Editing a nanobody against Cmr5

The starting design is a 113-residue nanobody that sits across a patch of helices and adjoining loops on Cmr5, a CRISPR type III-B/RAMP module-associated protein from Chloroflexota.

Target: MATIRQTLEQERASSAWRDIETVTNDQQQKKYGTLARKLPTMIQMNGLGTTLAFLMAKGKSKSDDGHTLIFNHLSKWVLSKIEPAGKYKDLMVLVRNVETDVYRRATTEAIEYGIWLKRYVEAKDWGSADGDDSP

Starting nanobody: QVQLQESGGGLVQAGGSLRLSCAASGNTYDLWRMGWYRQAPGKEREFVAAINDGGSTSYADSVKGRFTISRDNAKNTVYLQMNSLKPEDTAVYYCASGLLTYWGQGTQVTVSS

Folding the sequences together gives this model.
Amino acid sequence: MATIRQTLEQERASSAWRDIETVTNDQQQKKYGTLARKLPTMIQMNGLGTTLAFLMAKGKSKSDDGHTLIFNHLSKWVLSKIEPAGKYKDLMVLVRNVETDVYRRATTEAIEYGIWLKRYVEAKDWGSADGDDSP
Amino acid sequence: QVQLQESGGGLVQAGGSLRLSCAASGNTYDLWRMGWYRQAPGKEREFVAAINDGGSTSYADSVKGRFTISRDNAKNTVYLQMNSLKPEDTAVYYCASGLLTYWGQGTQVTVSS
Repeated sequence: MATIRQTLEQERASSAWRDIETVTNDQQQKKYGTLARKLPTMIQMNGLGTTLAFLMAKGKSKSDDGHTLIFNHLSKWVLSKIEPAGKYKDLMVLVRNVETDVYRRATTEAIEYGIWLKRYVEAKDWGSADGDDSP
Repeated sequence: QVQLQESGGGLVQAGGSLRLSCAASGNTYDLWRMGWYRQAPGKEREFVAAINDGGSTSYADSVKGRFTISRDNAKNTVYLQMNSLKPEDTAVYYCASGLLTYWGQGTQVTVSS
């Protein structure tokens, strides 16, 4: 563990980079990239819960699918910031079980994190901004 | 992928202490969170405690103040120190990691009165 104090924004950037590094399959990188480019807007327009349900339905619980990977990356980050470790399996369980103020904070954090995922996939030229993989 | 191995279970009298260990092997990305769950016969598996790679912890209300979770990142091992044990703590204790995708085989803890 680093001994350096970092800002929350620096933590988001570092964690998002590690997440991106886990996506190694070319076809999934394209799918992930297309999703990540739209992710902040999807959450803003459709809400966190609807966005998560979309990702789960499209990923079909396949661990190497781009939709599942984004779902898991969001879950890891947001759970680590909004809820102490271990209580909720994933972010979908959290959003179904929390009160409005926690839901709002989770939504804000998911958007902020999604912006970093978007930046990284754009920098890596994964996927397409005009892809039609949306709810 | 991750493999998890629990150890340290056994029989102990009420009021006693026991320390569980969970050794992890495999990729470290999925070890960002590790925790303990338990399942008594005829009951659903329930959350006990968890710890993330930054050291933040969480506990079930029923074990707060009695159980302490800790981790040794150099050994990829998580510990559960269980003090002031009660008969209702009797269960199989499971280690889990990540988004609870990986589970150990379980270790039996039996607390006699």

In the nanobody's CDR1, Tyr29 hydrogen-bonds to target Asp19 and His73, Trp32 leans on target Lys76, and Arg33 bonds to the target backbone at Tyr88 and Lys89. Framework Phe47 meets target Lys87, and CDR2's Ser58 meets target Ala85. From CDR3, Leu99 and Leu100 cover target Asn72, Ser75 and Lys89.

All structures and binding changes here are computed, not measured in the lab. Numbering runs sequentially along each chain, with no antibody scheme. Each variant is made from the template, the best nanobody so far.

1. A50H and S56R enlarge two CDR2 residues that only graze the target, Ala50 at Ala85 and Gly86, and Ser56 at Ala85. The binder bearing them is predicted to outperform the starting design and becomes the template. His50 hydrogen-bonds to the backbone of target Gly86 and rests against Lys87, which binder Ser58 now reaches too. Arg56 bonds to the backbone of target Ser80 and forms a salt bridge with Glu83. The longer side chains probably span a gap the small ones leave open.

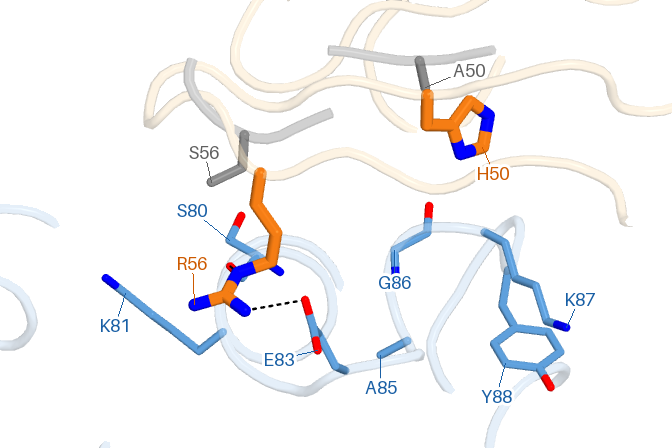
S56R and A50H near target Ser80, Glu83, Gly86 and Lys87, with old side chains gray, new ones orange and target residues blue. The close-ups each come from a single predicted structure, whose polar contacts are dashed; the text counts only contacts that most of the models share.

2. Y29D and L100T replace the tyrosine bonded to target Asp19 and His73 and the leucine against target Lys89. Following these edits, predicted binding is greatly reduced. No reliable pose emerges, though a carboxylate beside target Asp19 would plausibly be repelled.

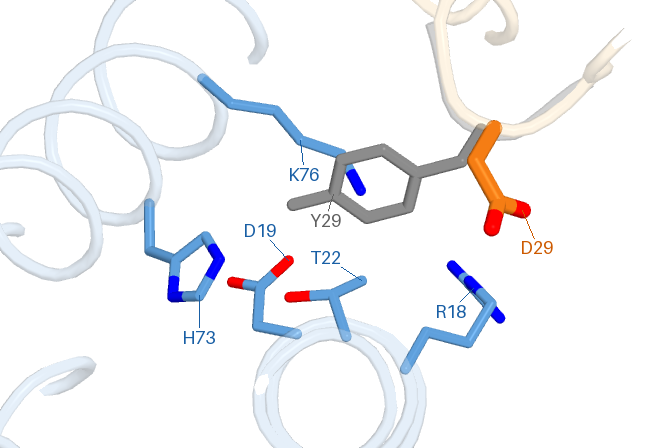
Y29D, overlaid on the template's pose, near target Asp19, Thr22 and His73.

3. W32F shrinks the ring lying on target Lys76 and Leu79, while R33A removes the side chain bonded to the target backbone at Gly86, Tyr88 and Lys89. The short version: much worse predicted binding. The nanobody cannot be placed with confidence, and either the lost bonds or the smaller ring could be responsible.

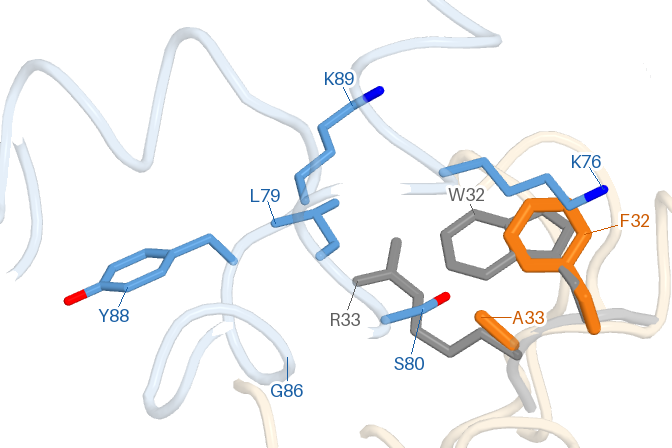
W32F and R33A, overlaid on the template's pose, near target Lys76, Leu79, Tyr88 and Lys89.

4. N52Y and S58V change an asparagine that brushes target Ser80 and a serine against target Lys87. With these edits, the binder is expected to bind more tightly, and it becomes the template. Tyr52 lies across target Leu79, Ser80 and Gly86, bonding to the Gly86 backbone, while Val58 covers target Gly86 and Lys87. Binder Arg33 gives up its bond to that glycine, and Arg56 gains one to the backbone of target Leu79. The added buried surface probably outweighs the losses.

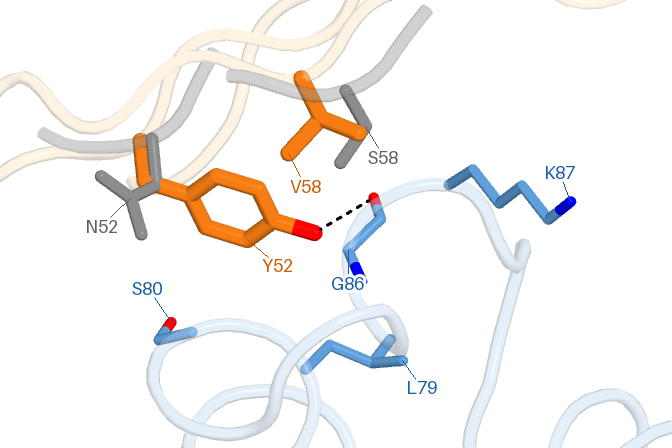
N52Y and S58V beside target Leu79, Ser80, Gly86 and Lys87.

5. Y52W replaces the tyrosine bonded to target Gly86, and L99V shortens the leucine touching target Asn72, Ser75 and Asp90. This variant is predicted to underperform the template. Trp52 bonds to target Ser80 instead and loses Leu79, while Val99 reaches only target Asn72. Either looser fit could explain the drop.

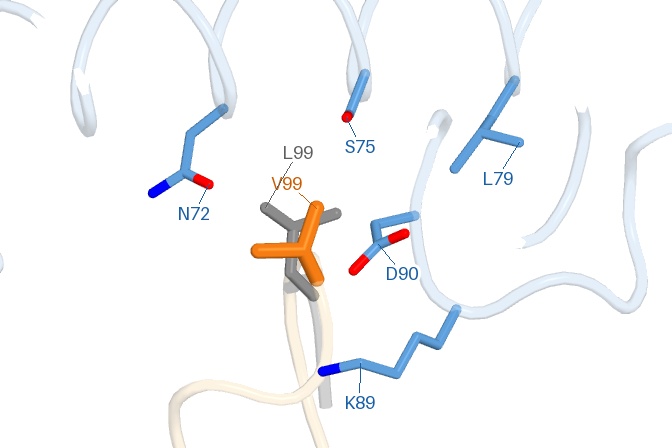
L99V near target Asn72, Ser75 and Asp90.

6. Y29F removes the hydroxyl bonded to target Asp19, and L99P replaces the leucine against target Asn72, Ser75 and Asp90. Following these edits, modelled binding falls sharply. There is no trustworthy pose to inspect, but proline may distort CDR3 on top of the lost hydrogen bond.

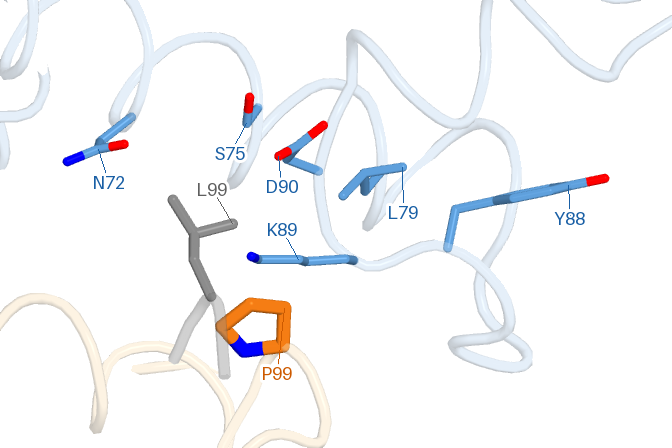
L99P with target Asn72, Ser75, Lys89 and Asp90.

7. Y29F again deletes the hydroxyl facing target Asp19, now alongside L100F at the contact with target Lys89. In short, binding is predicted to be far weaker. Phe29 still lies against target Thr22 and Lys76, and Phe100 against target Lys89. The missing hydrogen bond is the obvious suspect, although L100F may contribute.

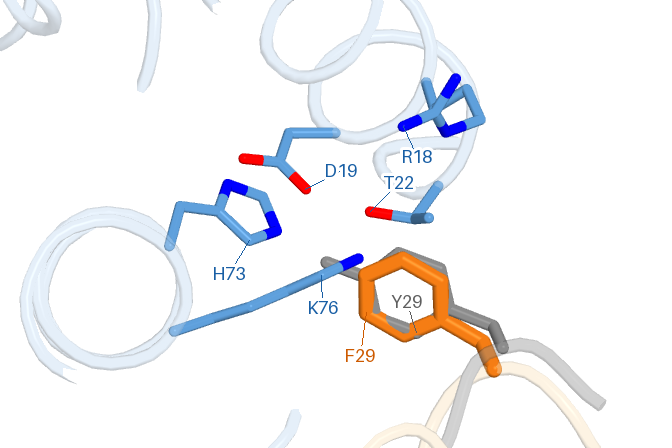
Y29F beside target Asp19, Thr22 and Lys76.

8. Y29D and R33E put acids in place of the donors to target Asp19 and to the backbone of target Tyr88 and Lys89. With both, the binder is expected to bind much less tightly. Its placement is uncertain, but carboxylates cannot ordinarily donate those hydrogen bonds, which may be why.

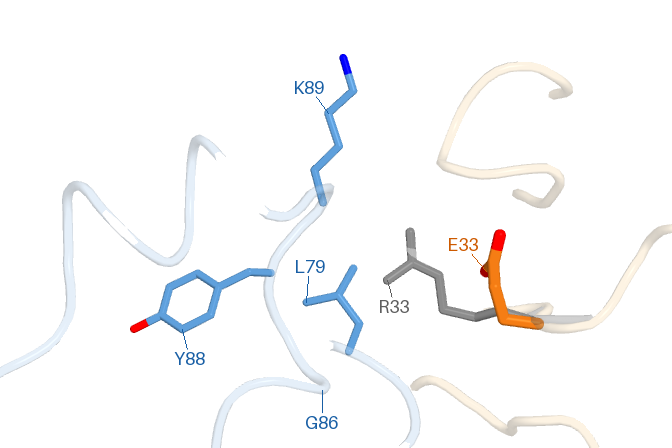
R33E, overlaid on the template's pose, near target Gly86, Tyr88 and Lys89.

9. Y29W and L100F enlarge the tyrosine bonded to target Asp19 and the leucine on target Lys89. The binder bearing them is predicted to underperform the template. Trp29 keeps a bond to target Asp19 and contacts Thr22, Asn72, His73 and Lys76, while Phe100 stays on target Lys89. The loss is milder than in variant 7, which differs only at position 29, suggesting that a ring able to donate a hydrogen bond suits this spot.

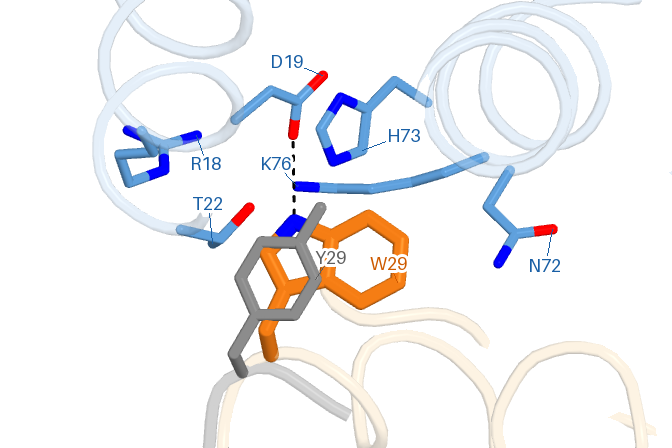
Y29W among target Asp19, Thr22, Asn72, His73 and Lys76.

10. H50A and R56S undo the first edits, removing the histidine at target Gly86 and Lys87 and the arginine at target Leu79, Ser80 and Glu83. Following this reversal, predicted binding is reduced. Ala50 merely skims target Gly86, Ser56 finds no consistent partner, and Val58 loses target Lys87. The pair evidently still helps with binder Tyr52 present.

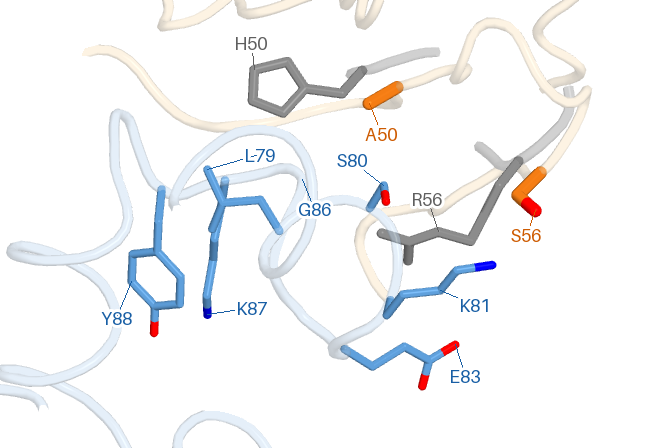
R56S and H50A near target Ser80, Glu83, Gly86 and Lys87.

11. Y52H and L99M alter the ring over target Leu79, Ser80 and Gly86 and the leucine on target Asn72, Ser75 and Asp90. The short version: worse predicted binding. His52 hardly reaches the tyrosine's partners, and Met99 keeps target Ser75 and Asp90 but loses Asn72. Both seem to fill their sites less completely.

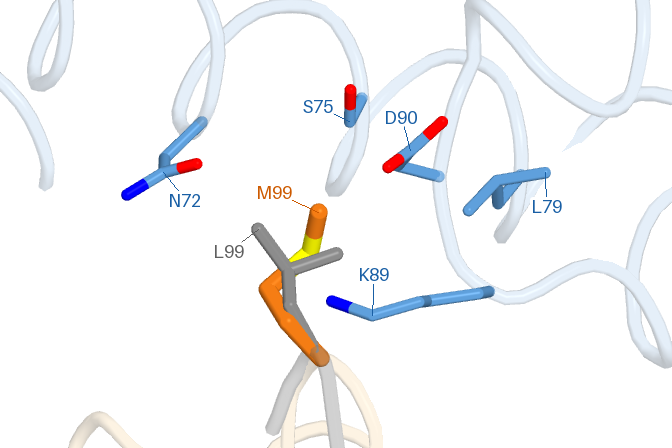
L99M near target Asn72, Ser75 and Asp90.

12. Y29L and L100P replace the tyrosine at target Asp19, Thr22 and Lys76 and the leucine at target Lys89. With these edits, the binder is expected to hold far less tightly. Leu29 just grazes target Thr22, and Pro100 just grazes target Asn72. Losing nearly all contact at both positions probably accounts for it.

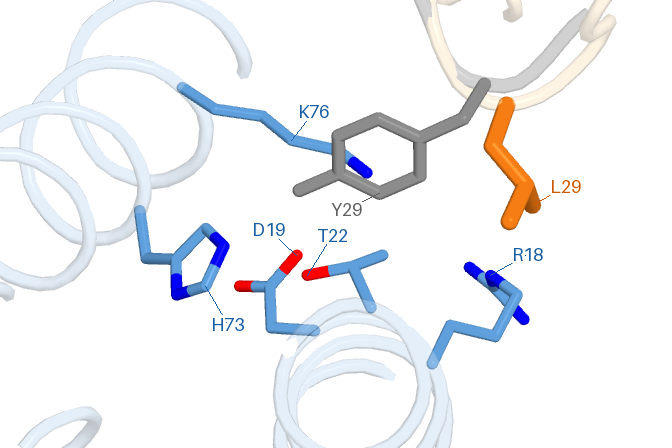
Y29L with target Asp19, Thr22 and Lys76.

13. Y52N and R56S take away the tyrosine and arginine that together grip target Leu79, Ser80, Glu83 and Gly86. This variant is predicted to fall far short of the template, and no dependable pose is found. Variant 10 shares R56S and suffers less, which suggests that, without the arginine, binder Tyr52 matters more than His50.

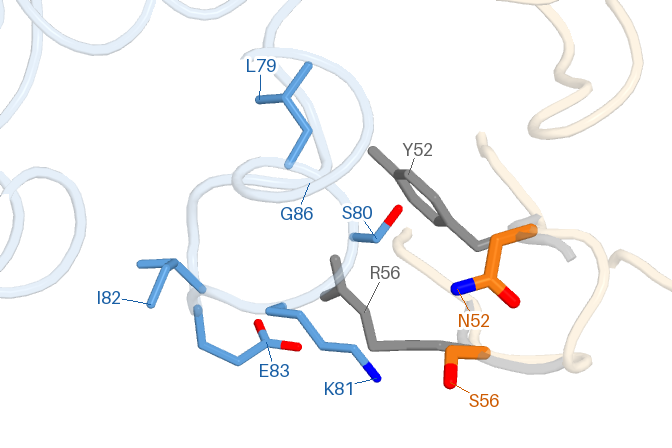
R56S and Y52N, overlaid on the template's pose, near target Leu79, Ser80, Glu83 and Gly86.

14. Y29D and L99A shorten the tyrosine bonded to target Asp19 and the leucine spanning target Asn72, Ser75 and Asp90. Following these edits, computed binding is much reduced. Asp29 makes only glancing contact with target Thr22, as does Ala99 with target Lys89. Both are probably too short, and the acid may also be repelled by target Asp19.

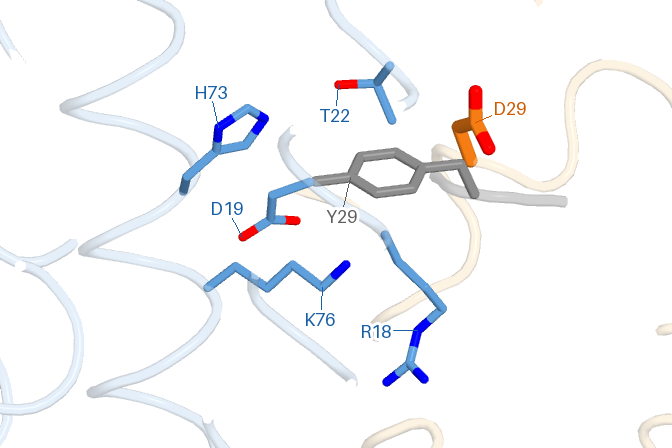
Y29D near target Arg18, Asp19 and Thr22.

15. W32D and V58D bring acids to the tryptophan's place on target Lys76 and the valine's on target Gly86 and Lys87. In brief, binding is expected to be much worse. Asp32 forms salt bridges with target Arg18 and Lys76, but Asp58 sits close to the like charge of target Glu83. The new ion pairs probably cannot repay that repulsion and the lost hydrophobic surface.

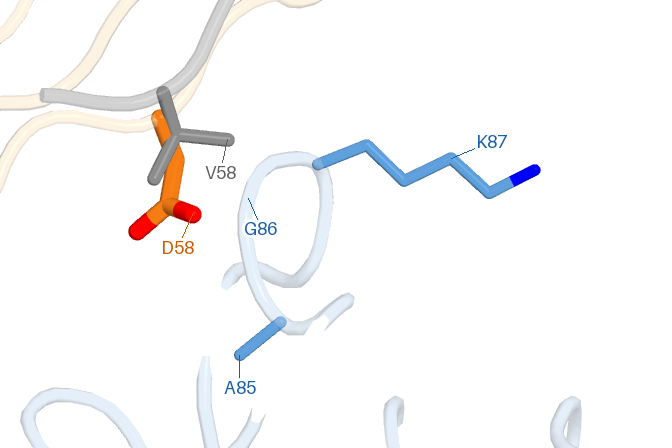
V58D beside target Ala85, Gly86 and Lys87.

16. R56Q neutralizes the partner of target Glu83, and L99D charges the position touching target Asn72, Ser75 and Asp90. With these edits, the binder is expected to bind far more weakly. The pose is too uncertain to read, but a lost salt bridge and an acid near target Asp90 are both plausible causes.

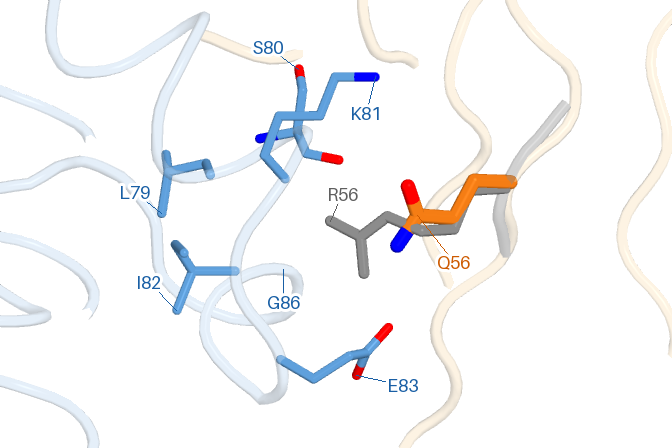
R56Q, overlaid on the template's pose, near target Leu79, Ser80 and Glu83.

17. R33K and V58I swap the arginine bonded to the backbone of target Tyr88 and Lys89, and the valine on target Gly86 and Lys87, for close relatives. The binder bearing them is predicted to underperform the template by a wide margin. Lys33 pairs with target Glu83 instead, and Ile58 meets target Glu83, Ala85 and Gly86. Binder Tyr52 also trades target Gly86 for Glu83, so these modest edits appear to disturb the wider network of backbone bonds.

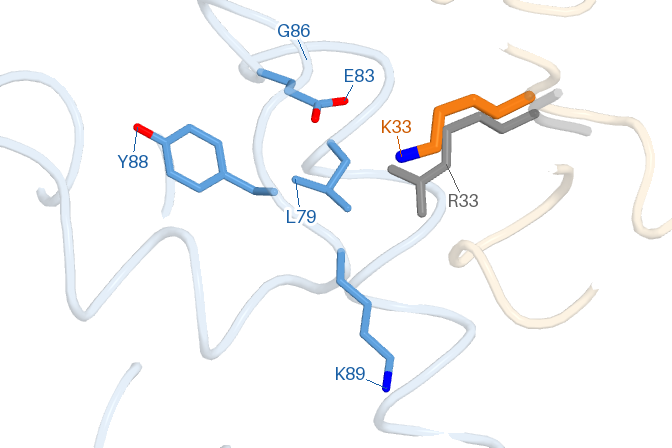
R33K with target Glu83, Gly86, Tyr88 and Lys89.

The best design is variant 4, carrying A50H, N52Y, S56R and S58V. Its interface is modelled with confidence, and it is predicted to bind far better than the start.

Final nanobody: QVQLQESGGGLVQAGGSLRLSCAASGNTYDLWRMGWYRQAPGKEREFVAHIYDGGRTVYADSVKGRFTISRDNAKNTVYLQMNSLKPEDTAVYYCASGLLTYWGQGTQVTVSS

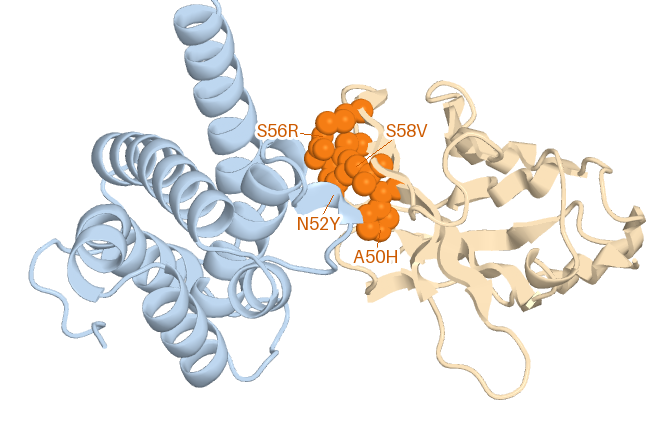
The final complex, with the target pale blue, the binder pale orange and the side chains changed from the start as orange spheres.

The predictions favor a binder that reaches the target's exposed backbone between Leu79 and Lys89. In CDR2, that means His50 and Tyr52 bonding to target Gly86, Arg56 bonding to target Leu79 and Ser80 while pairing with Glu83, and a compact, nonpolar Val58 over target Gly86 and Lys87. Binder Arg33 continues this grip at target Tyr88 and Lys89.

Along the helices, they favor an aromatic donor to target Asp19 at binder position 29, with tyrosine in the best design, and Trp32 against target Lys76. Leucines at binder positions 99 and 100 complete the patch. The changes to avoid are acids facing target Asp19, Glu83 or Asp90, prolines in CDR3, and shorter side chains at these contacts. Because the edits come in pairs, the evidence is firmer for the combinations than for any single residue.